Mutating a minibinder against Clostridium botulinum GTP cyclohydrolase 1

The binder covered a surface of GTP cyclohydrolase 1 formed by the C-terminal helix, the strands beside it and the end of another helix. All structures and outcomes here were computed, and none came from an assay.

Target sequence: MAIDVKAIEEHIRGILIALGDNPEREGLKDTPKRVAKMYEEVFKGMCYSNDEIAEMFNITFEDDLCINDNENDMVFMKEIEIFSHCEHHLALMYNMKVAIAYIPKGKIIGLSKMARIADMVGRRLQLQERIGSDIAEILQKITGSEDVAVIIEGEHGCMTTRGIKKSGTKTITTTLRGKFNTDPIISNKLMMLYTK

Starting binder, 91 residues: GIEELLAQMDTPEELALAAKVQFFFLMDRARNGFDVKSEEAFFAARRESDEEFTEEIDELVEKGELTPAKAVEKMERIQAKFKKKLEKLSQ

The two are predicted to dock like this:
């Protein structure tokens, strides 16, 4: 599906009026157009299903040399920076850092592709927990591995600017699939990689 | 166990992060022992327990009192509460 930029422009203008401001004033006259264009960019991930994202980035490498080694051989990437928007208030979720791990089953996805998947999933109206679930689902589809984990730290704009006004608070969520869920040795190894 | 693993952390900030991550792992793993049908109900219960644990850990960090043993004590107590929530959700 495509984002209806023109409709967004009209509705943003209506929001400015409802807030009691003058959409014709110099500072606001182009704001509806700028916001609509920004939404097209920052919500681009809403145009694609998880299956479509998996197909977009389904470029993997066969790793005959590594796959025969250790069942505890995991691929791990951390410090993937993304942003997103909380579906409850459309508020920015920022300073978000994603860590991803999986145990290969003969296919290895490139690190740049993992970062692009996380970015696209973040470009949606989201919950932090769902970002983790969506990333895990997409990686399971691409790699064929059941064993995937996602750890996300993030700060939420509604906690910083509304009511509480408590800056610096980080929300941590995890998604554990397969052996990451069932084998404490594997999840402990993940925790050590993440924290060190 | 978990206490020994946490003892490998070099700073209070690393210890707090490791404790929070381990607690999340414990909560997700605990679900395997219960038939909780509603994902939304599970996530709400987990969020409640996470907020309680995080607040207590952050308080210990602020006071300079966080240790692996204290983190495990809080994990065990709050995990027990969380399992009671899961038991109710599975009925």
């Amino acid at each position: 599906m495509a984002i209806d930029v023109k409709a967004i422009e009209e509705h943003i203008r209506g929001i400015l009026i409802a807030l009691g401001d003058n959409p014709e004033r110099e500072g606001l006259k182009d704001t509806p157009k700028r916001v609509a264009k920004m939404y097209e960019e920052v919500f681009k991930g809403m145009c694609y299903s998880n299956d479509e994202i998996a197909e977009m980035f389904n470029i993997t490498f066969e790793d005959d040399l590594c796959i025969n080694d250790n069942e505890n051989d995991m691929v791990f990437m951390k410090e993937i920076e993304i942003f997103s928007h909380c579906e409850h208030h459309l508020a920015l979720m920022y300073n978000m850092k994603v860590a991803i791990a999986y145990i290969p089953k003969g296919k290895i996805i490139g690190l740049s592709k993992m970062a692009r998947i996380a970015d696209m999933v973040g470009r949606r109206l989201q919950l932090q927990e769902r970002i983790g679930s969506d990333i895990a689902e997409i990686l399971q589809k691409i790699t064929g591995s059941e064993d995937v984990a996602v750890i996300i730290e993030g700060e939420h704009g509604c906690m910083t600017t509304r009511g509480i006004k408590k800056s610096g608070t980080k929300t941590i969520t995890t998604t554990l699939r397969g052996k990451f869920n069932t084998d404490p040795i594997i999840s402990n190894k993940l925790m050590m990689l993440y924290t060190k | 166990g978990i206490e020994e693993l946490l003892a490998q952390m070099d700073t209070p900030e690393e210890l707090a992060l490791a404790a929070k991550v381990q607690f999340f792992f414990l909560m997700d793993r605990a679900r395997n022992g219960f038939d909780v049908k509603s994902e939304e109900a599970f996530f709400a219960a987990r969020r409640e327990s996470d907020e309680e644990f995080t607040e207590e850990i952050d308080e210990l960090v602020e006071k300079g009192e966080l240790t692996p043993a204290k983190a495990v004590e809080k994990m065990e107590r709050i995990q027990a509460k969380f399992k009671k929530k899961l038991e109710k959700l599975s009925q």

The binder's second helix made most of the contacts, running across the target's Ile172 to Leu176 strand and its Ser187 to Thr195 helical face. The first and third helices flanked it. Each mutant was made from the running best, which stayed in place unless beaten.

1. The model suggested that R47K left affinity for the target lower than before. The binder's Arg47 had formed a salt bridge with the target's Glu129, whereas lysine made no steady contact. The charge was the same, so arginine's reach and broad guanidinium group probably mattered. Some distant contacts also went, including the salt bridge from the binder's Glu14 to the target's Lys196.

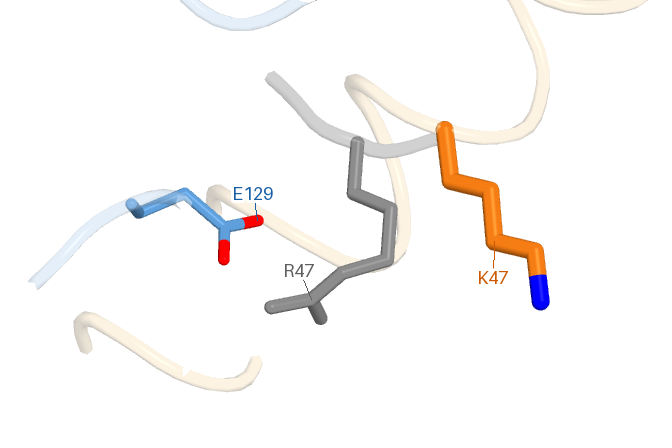
R47K near the target's Glu129, with the old side chain gray, the new one orange and target residues blue, as in all the close-ups. The close-ups each come from a single predicted structure, whose polar contacts are dashed; a bond that most other predictions lack is treated as absent in the text.

2. After E14Q+A18M, the modelled interface was plausibly far less stable. No reliable pose emerged. In the binder's second helix, Glu14 had paired with the target's Lys196, and Ala18 had sat against its Met191 and Thr195. Losing the charge or crowding that small site could each have hurt.

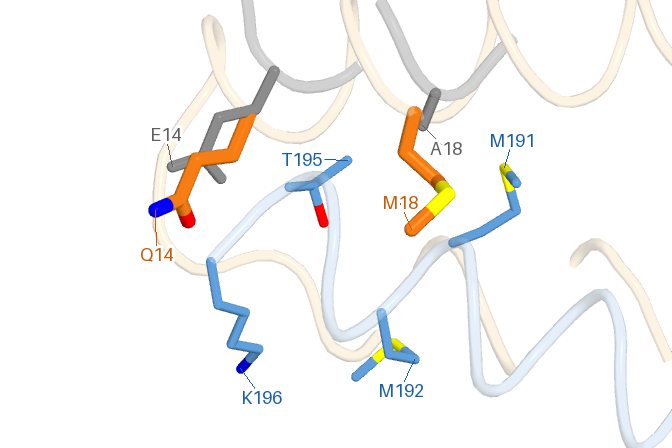
E14Q+A18M with the target's Met191, Met192, Thr195 and Lys196.

3. Against the target, Q22Y+F25Y+N32S was predicted to perform far worse than the running best. The model could not place it with confidence. The binder's Gln22 and Asn32 had hydrogen-bonded to the target's Asn188 and Asn181, while Phe25 lay in a largely hydrophobic patch including the target's Leu176, Leu190 and Met191. With all three changed, none could be singled out.

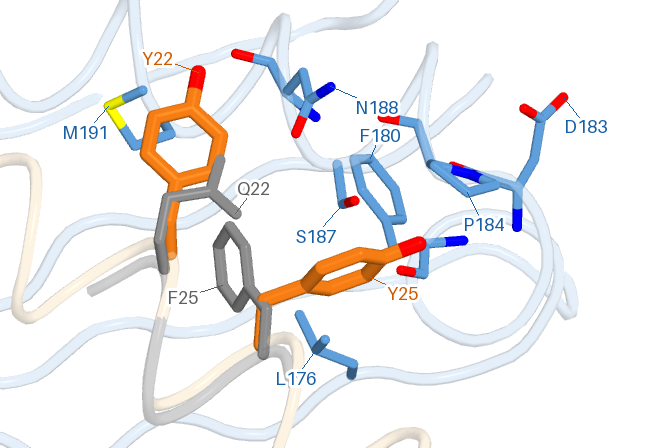
Q22Y and F25Y laid onto the earlier design's pose, with target residues including Leu176, Ser187, Asn188 and Met191.

4. For A18L, the computed call was far worse. This mutation alone left the binder without a dependable pose. Ala18 had fitted against the target's Met191 and Thr195, and leucine suits such neighbors chemically, so the likely problem was room between the helices. That would also fit the methionine in mutant 2.

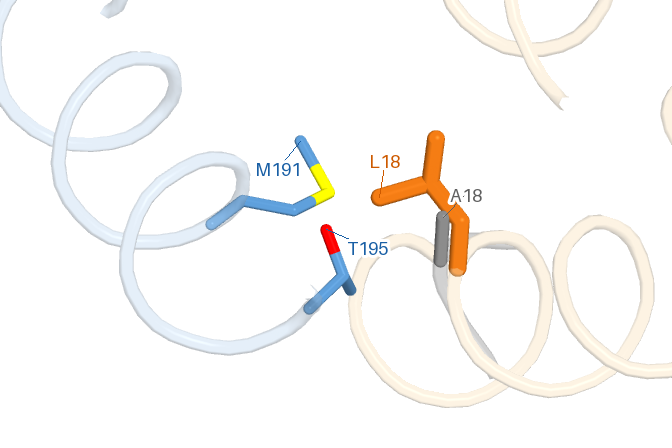
A18L beside the target's Met191 and Thr195.

5. In comparison to the running best, the binder carrying L17K+F34Y showed a predicted gain in affinity. Lys17, in the second helix, kept leucine's packing against the target's Tyr194 and Thr195 and added a salt bridge to its Glu153. Lysine can do both, having a hydrocarbon stem and a charged tip. The binder's loop position 34 made no steady contact before or after, so Lys17 was the likelier cause, though it was not tested alone. Both mutations were carried forward.

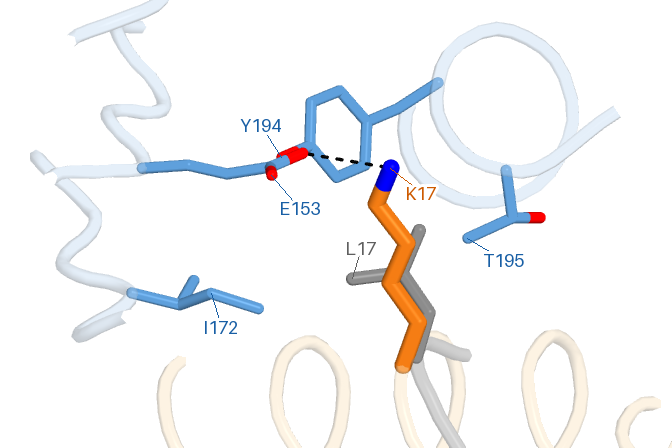
L17K with the target's Glu153, Ile172, Tyr194 and Thr195.

6. The model suggested that E14D+R29T+N32T left affinity far lower than before. No convincing complex formed. The binder's Arg29 had hydrogen-bonded to the target's Ser187 and Asn181 backbone and rested on its Pro184. Glu14 and Asn32 had reached the target's Lys196 and Asn181. The replacements all had less reach and may have fallen short of these partners.

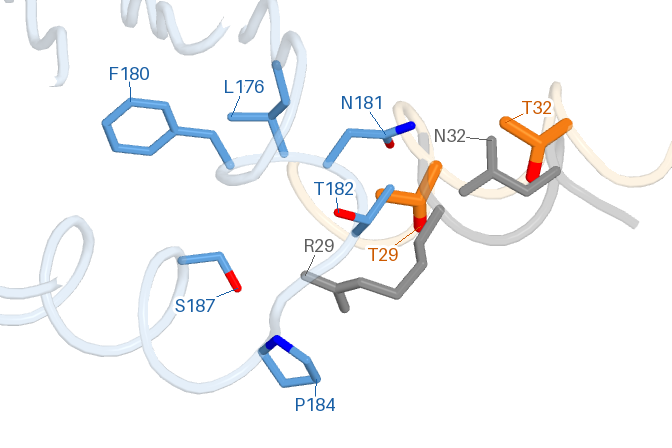
R29T and N32T near the target's Phe180, Asn181, Pro184 and Ser187.

7. After L5I+F24H+F25Y, the modelled interface was plausibly as stable as before. His24 kept phenylalanine's packing on the target's strand and added a hydrogen bond to the Ile172 backbone. Tyr25 bonded to the target's Ser187 backbone but lost its Ile151 and Leu190, while Ile5, in the first helix, lost the target's Met191 and Met192. Gains and losses may have cancelled. Tyr25 could evidently be accommodated in this combination, but the mutant was not kept.

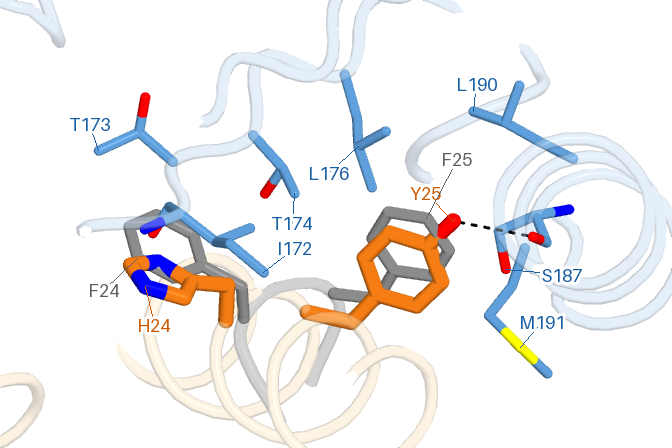
F24H and F25Y with target residues including Ile172, Thr174, Ser187 and Leu190.

8. Against the target, D28P was predicted to perform far worse than the running best. Its placement was uncertain. The binder's Asp28 had hydrogen-bonded to the target's Thr174. Proline cannot make that side-chain bond and also lacks the backbone NH that a helix needs, so it probably disturbed the main binding helix as well.

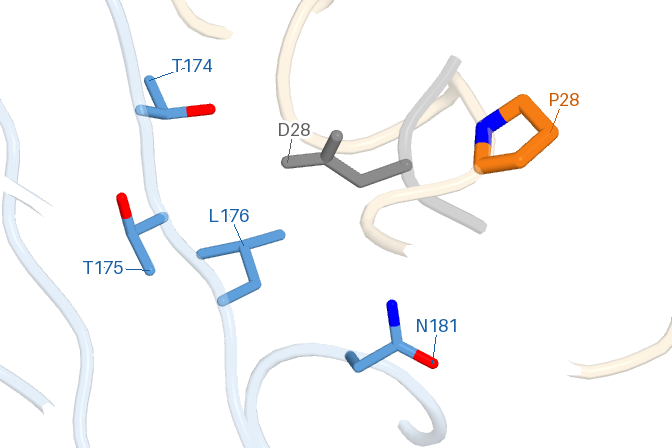
D28P laid onto the earlier design's pose, near the target's Thr174, Thr175, Leu176 and Asn181.

9. For R29K+R46L, the computed call was far worse. The model settled on no trustworthy pose. Lysine kept Arg29's charge but lacked the guanidinium that had linked the target's Asn181 and Ser187. In the binder's third helix, leucine could not replace Arg46's hydrogen bond to the target's Thr174 backbone. Either loss might have been responsible.

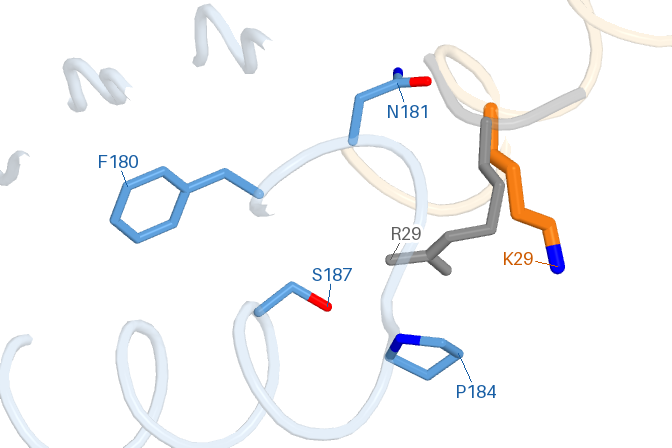
R29K laid onto the earlier design's pose, with the target's Phe180, Asn181, Pro184 and Ser187.

10. Compared with the running best, the binder carrying F43A showed a predicted loss of affinity. Phe43, in the third helix, had only grazed the target's Ser133, and alanine made no steady contact. That seemed too little to explain the result. However, the binder's Arg46 lost its backbone bond and Phe24 and Arg29 lost some packing, so the ring may have supported other interface residues.

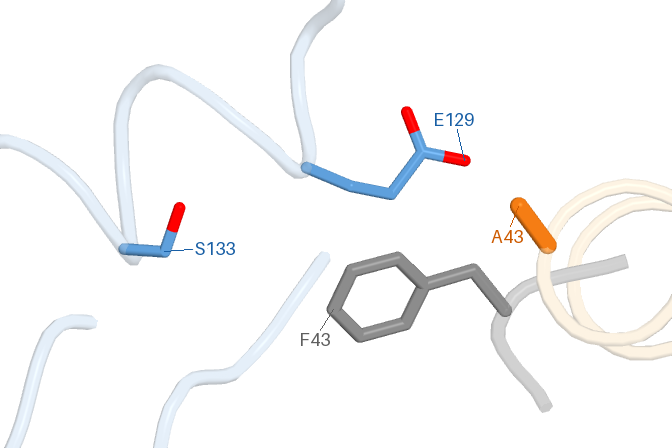
F43A near the target's Glu129 and Ser133.

11. The model suggested that R47K+E62D left affinity lower than before. Lys47 only brushed the target's Glu129, and Asp62, also in the third helix, gave up a marginal contact with the target's Lys166. The binder's Arg46 lost its backbone bond too, despite new packing from Met9 and Asp28. As in mutant 1, lysine did not reproduce arginine's salt bridge.

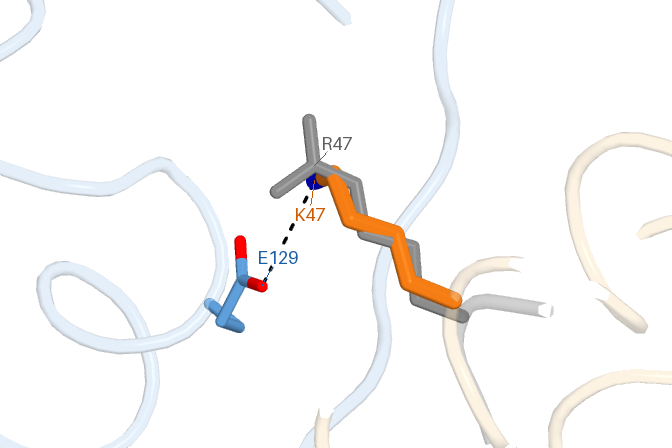
R47K beside the target's Glu129.

12. After E14Q+K20F, the modelled interface was plausibly less stable. Neutral Gln14 lost the salt bridge and stayed only loosely near the target's Thr195 and Lys196. Phe20 hardly met the target's Ile172, where lysine had packed, so a more hydrophobic side chain did not produce a closer fit. The two effects could not be separated, but the surviving pose further implicated A18M in mutant 2.

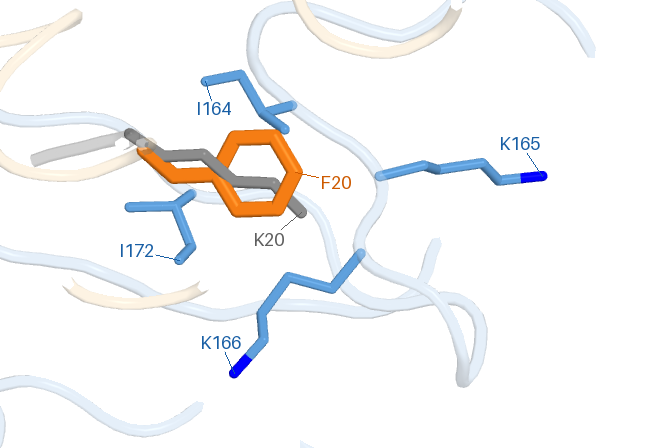
K20F with the target's Ile164, Lys165, Lys166 and Ile172.

13. Against the target, R29L+F43D was predicted to perform far worse than the running best. It yielded no credible pose. Leucine could not make Arg29's hydrogen bonds to the target's Asn181 and Ser187, and aspartate replaced the binder's Phe43 ring with a negative charge near the target's Glu129. Both were plausible liabilities.

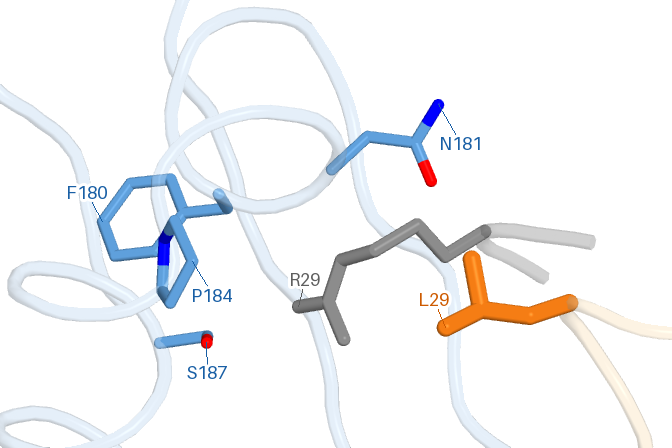
R29L near the target's Phe180, Asn181, Pro184 and Ser187.

14. For F25Q+R47N, the computed call was far worse. The binder could not be reliably positioned. Glutamine put a polar amide where Phe25 had packed on the target's Ile151, Leu176, Leu190 and Met191. Asparagine, short and neutral, could not form Arg47's salt bridge to the target's Glu129. Both losses probably contributed.

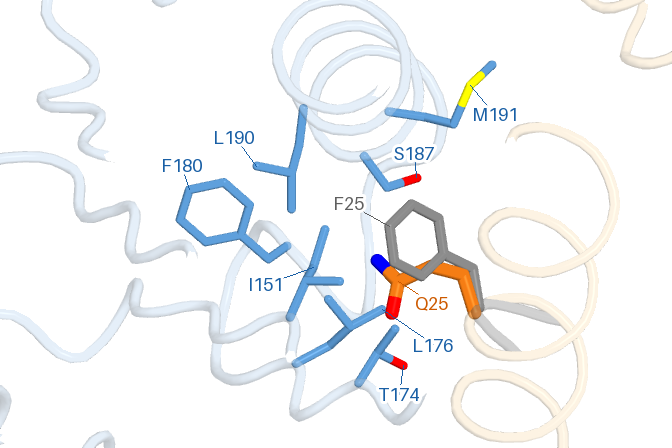
F25Q laid onto the earlier design's pose, with target residues including Ile151, Leu176, Leu190 and Met191.

15. In comparison to the running best, the binder carrying F24Q showed a large predicted gain in affinity. Gln24 still packed along the target's Ile172, Thr173 and Thr174, and now hydrogen-bonded to the backbone of Ile172 and Thr174. An amide can both donate and accept, which likely suited the exposed strand better than a phenyl ring. Histidine, in mutant 7, had bonded only to Ile172. The binder's Asp28 and Phe43 also gained packing on the target's Leu176 and Arg130, respectively. Gln24 was carried forward.

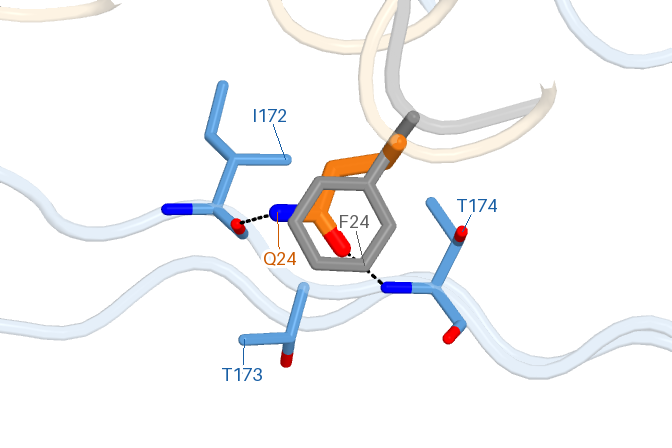
F24Q against the target's Ile172, Thr173 and Thr174.

16. The model suggested that L5V+D28E+E40Y left affinity higher than before. The longer Glu28 kept aspartate's contacts with the target's Thr174 and Leu176, adding packing on Thr175 and a bond to the Leu176 backbone. In the third helix, Glu40 had paired with the target's Arg130 but sat near its like-charged Glu87. Tyr40 instead hydrogen-bonded to the target's His88 and packed on its Leu127. Val5 retained only the target's Asn188, and the binder's Phe25 lost touch with Leu190. The gains apparently outweighed the losses, though no mutation was isolated, and all three were kept.

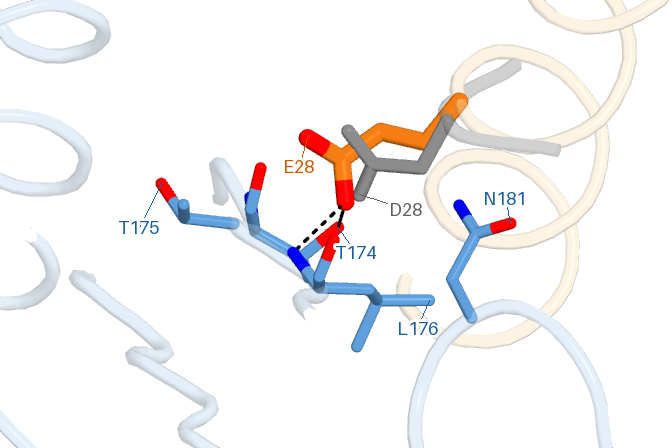
D28E with the target's Thr174, Thr175, Leu176 and Asn181.

Mutant 16 was the overall best, carrying L5V+L17K+F24Q+D28E+F34Y+E40Y. It was predicted to be far better than the start, with a confidently modelled interface.

Final binder: GIEEVLAQMDTPEELAKAAKVQFQFLMERARNGYDVKSEYAFFAARRESDEEFTEEIDELVEKGELTPAKAVEKMERIQAKFKKKLEKLSQ

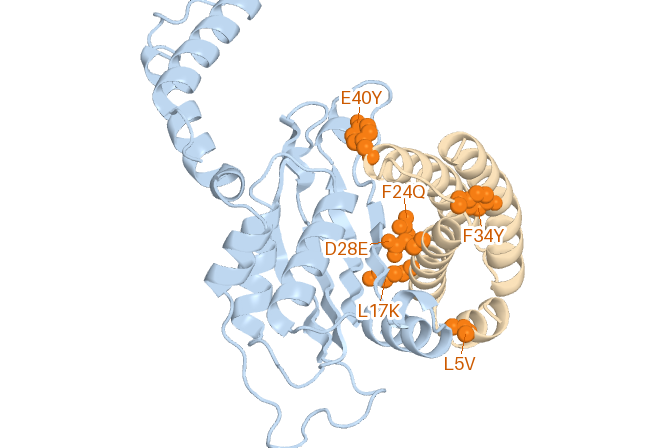
The whole final complex, with the target pale blue, the binder pale orange and side chains that differ from the start as orange spheres.

The predictions favored a binder whose second helix offered hydrogen bonds to the target's strand and close packing to its C-terminal helix. The clearest gain came from glutamine at binder position 24, facing the target's Ile172 and Thr174 backbone. They also favored a small residue at 18 against the target's Met191 and an aromatic ring at 25 between its Leu176 and Met191. Lys17, Glu28 and Tyr40, reaching the target's Glu153, Leu176 and His88 respectively, appeared in improved designs, though only alongside other mutations.

The predictions also favored keeping the binder's Phe43, and its Arg47 opposite the target's Glu129. Arg29 and Arg46 looked worth retaining for their hydrogen bonds to the target's backbone, although neither was changed alone. The clearest things to avoid in the binder were bulk at 18, proline at 28, alanine at 43 and lysine in place of arginine at 47.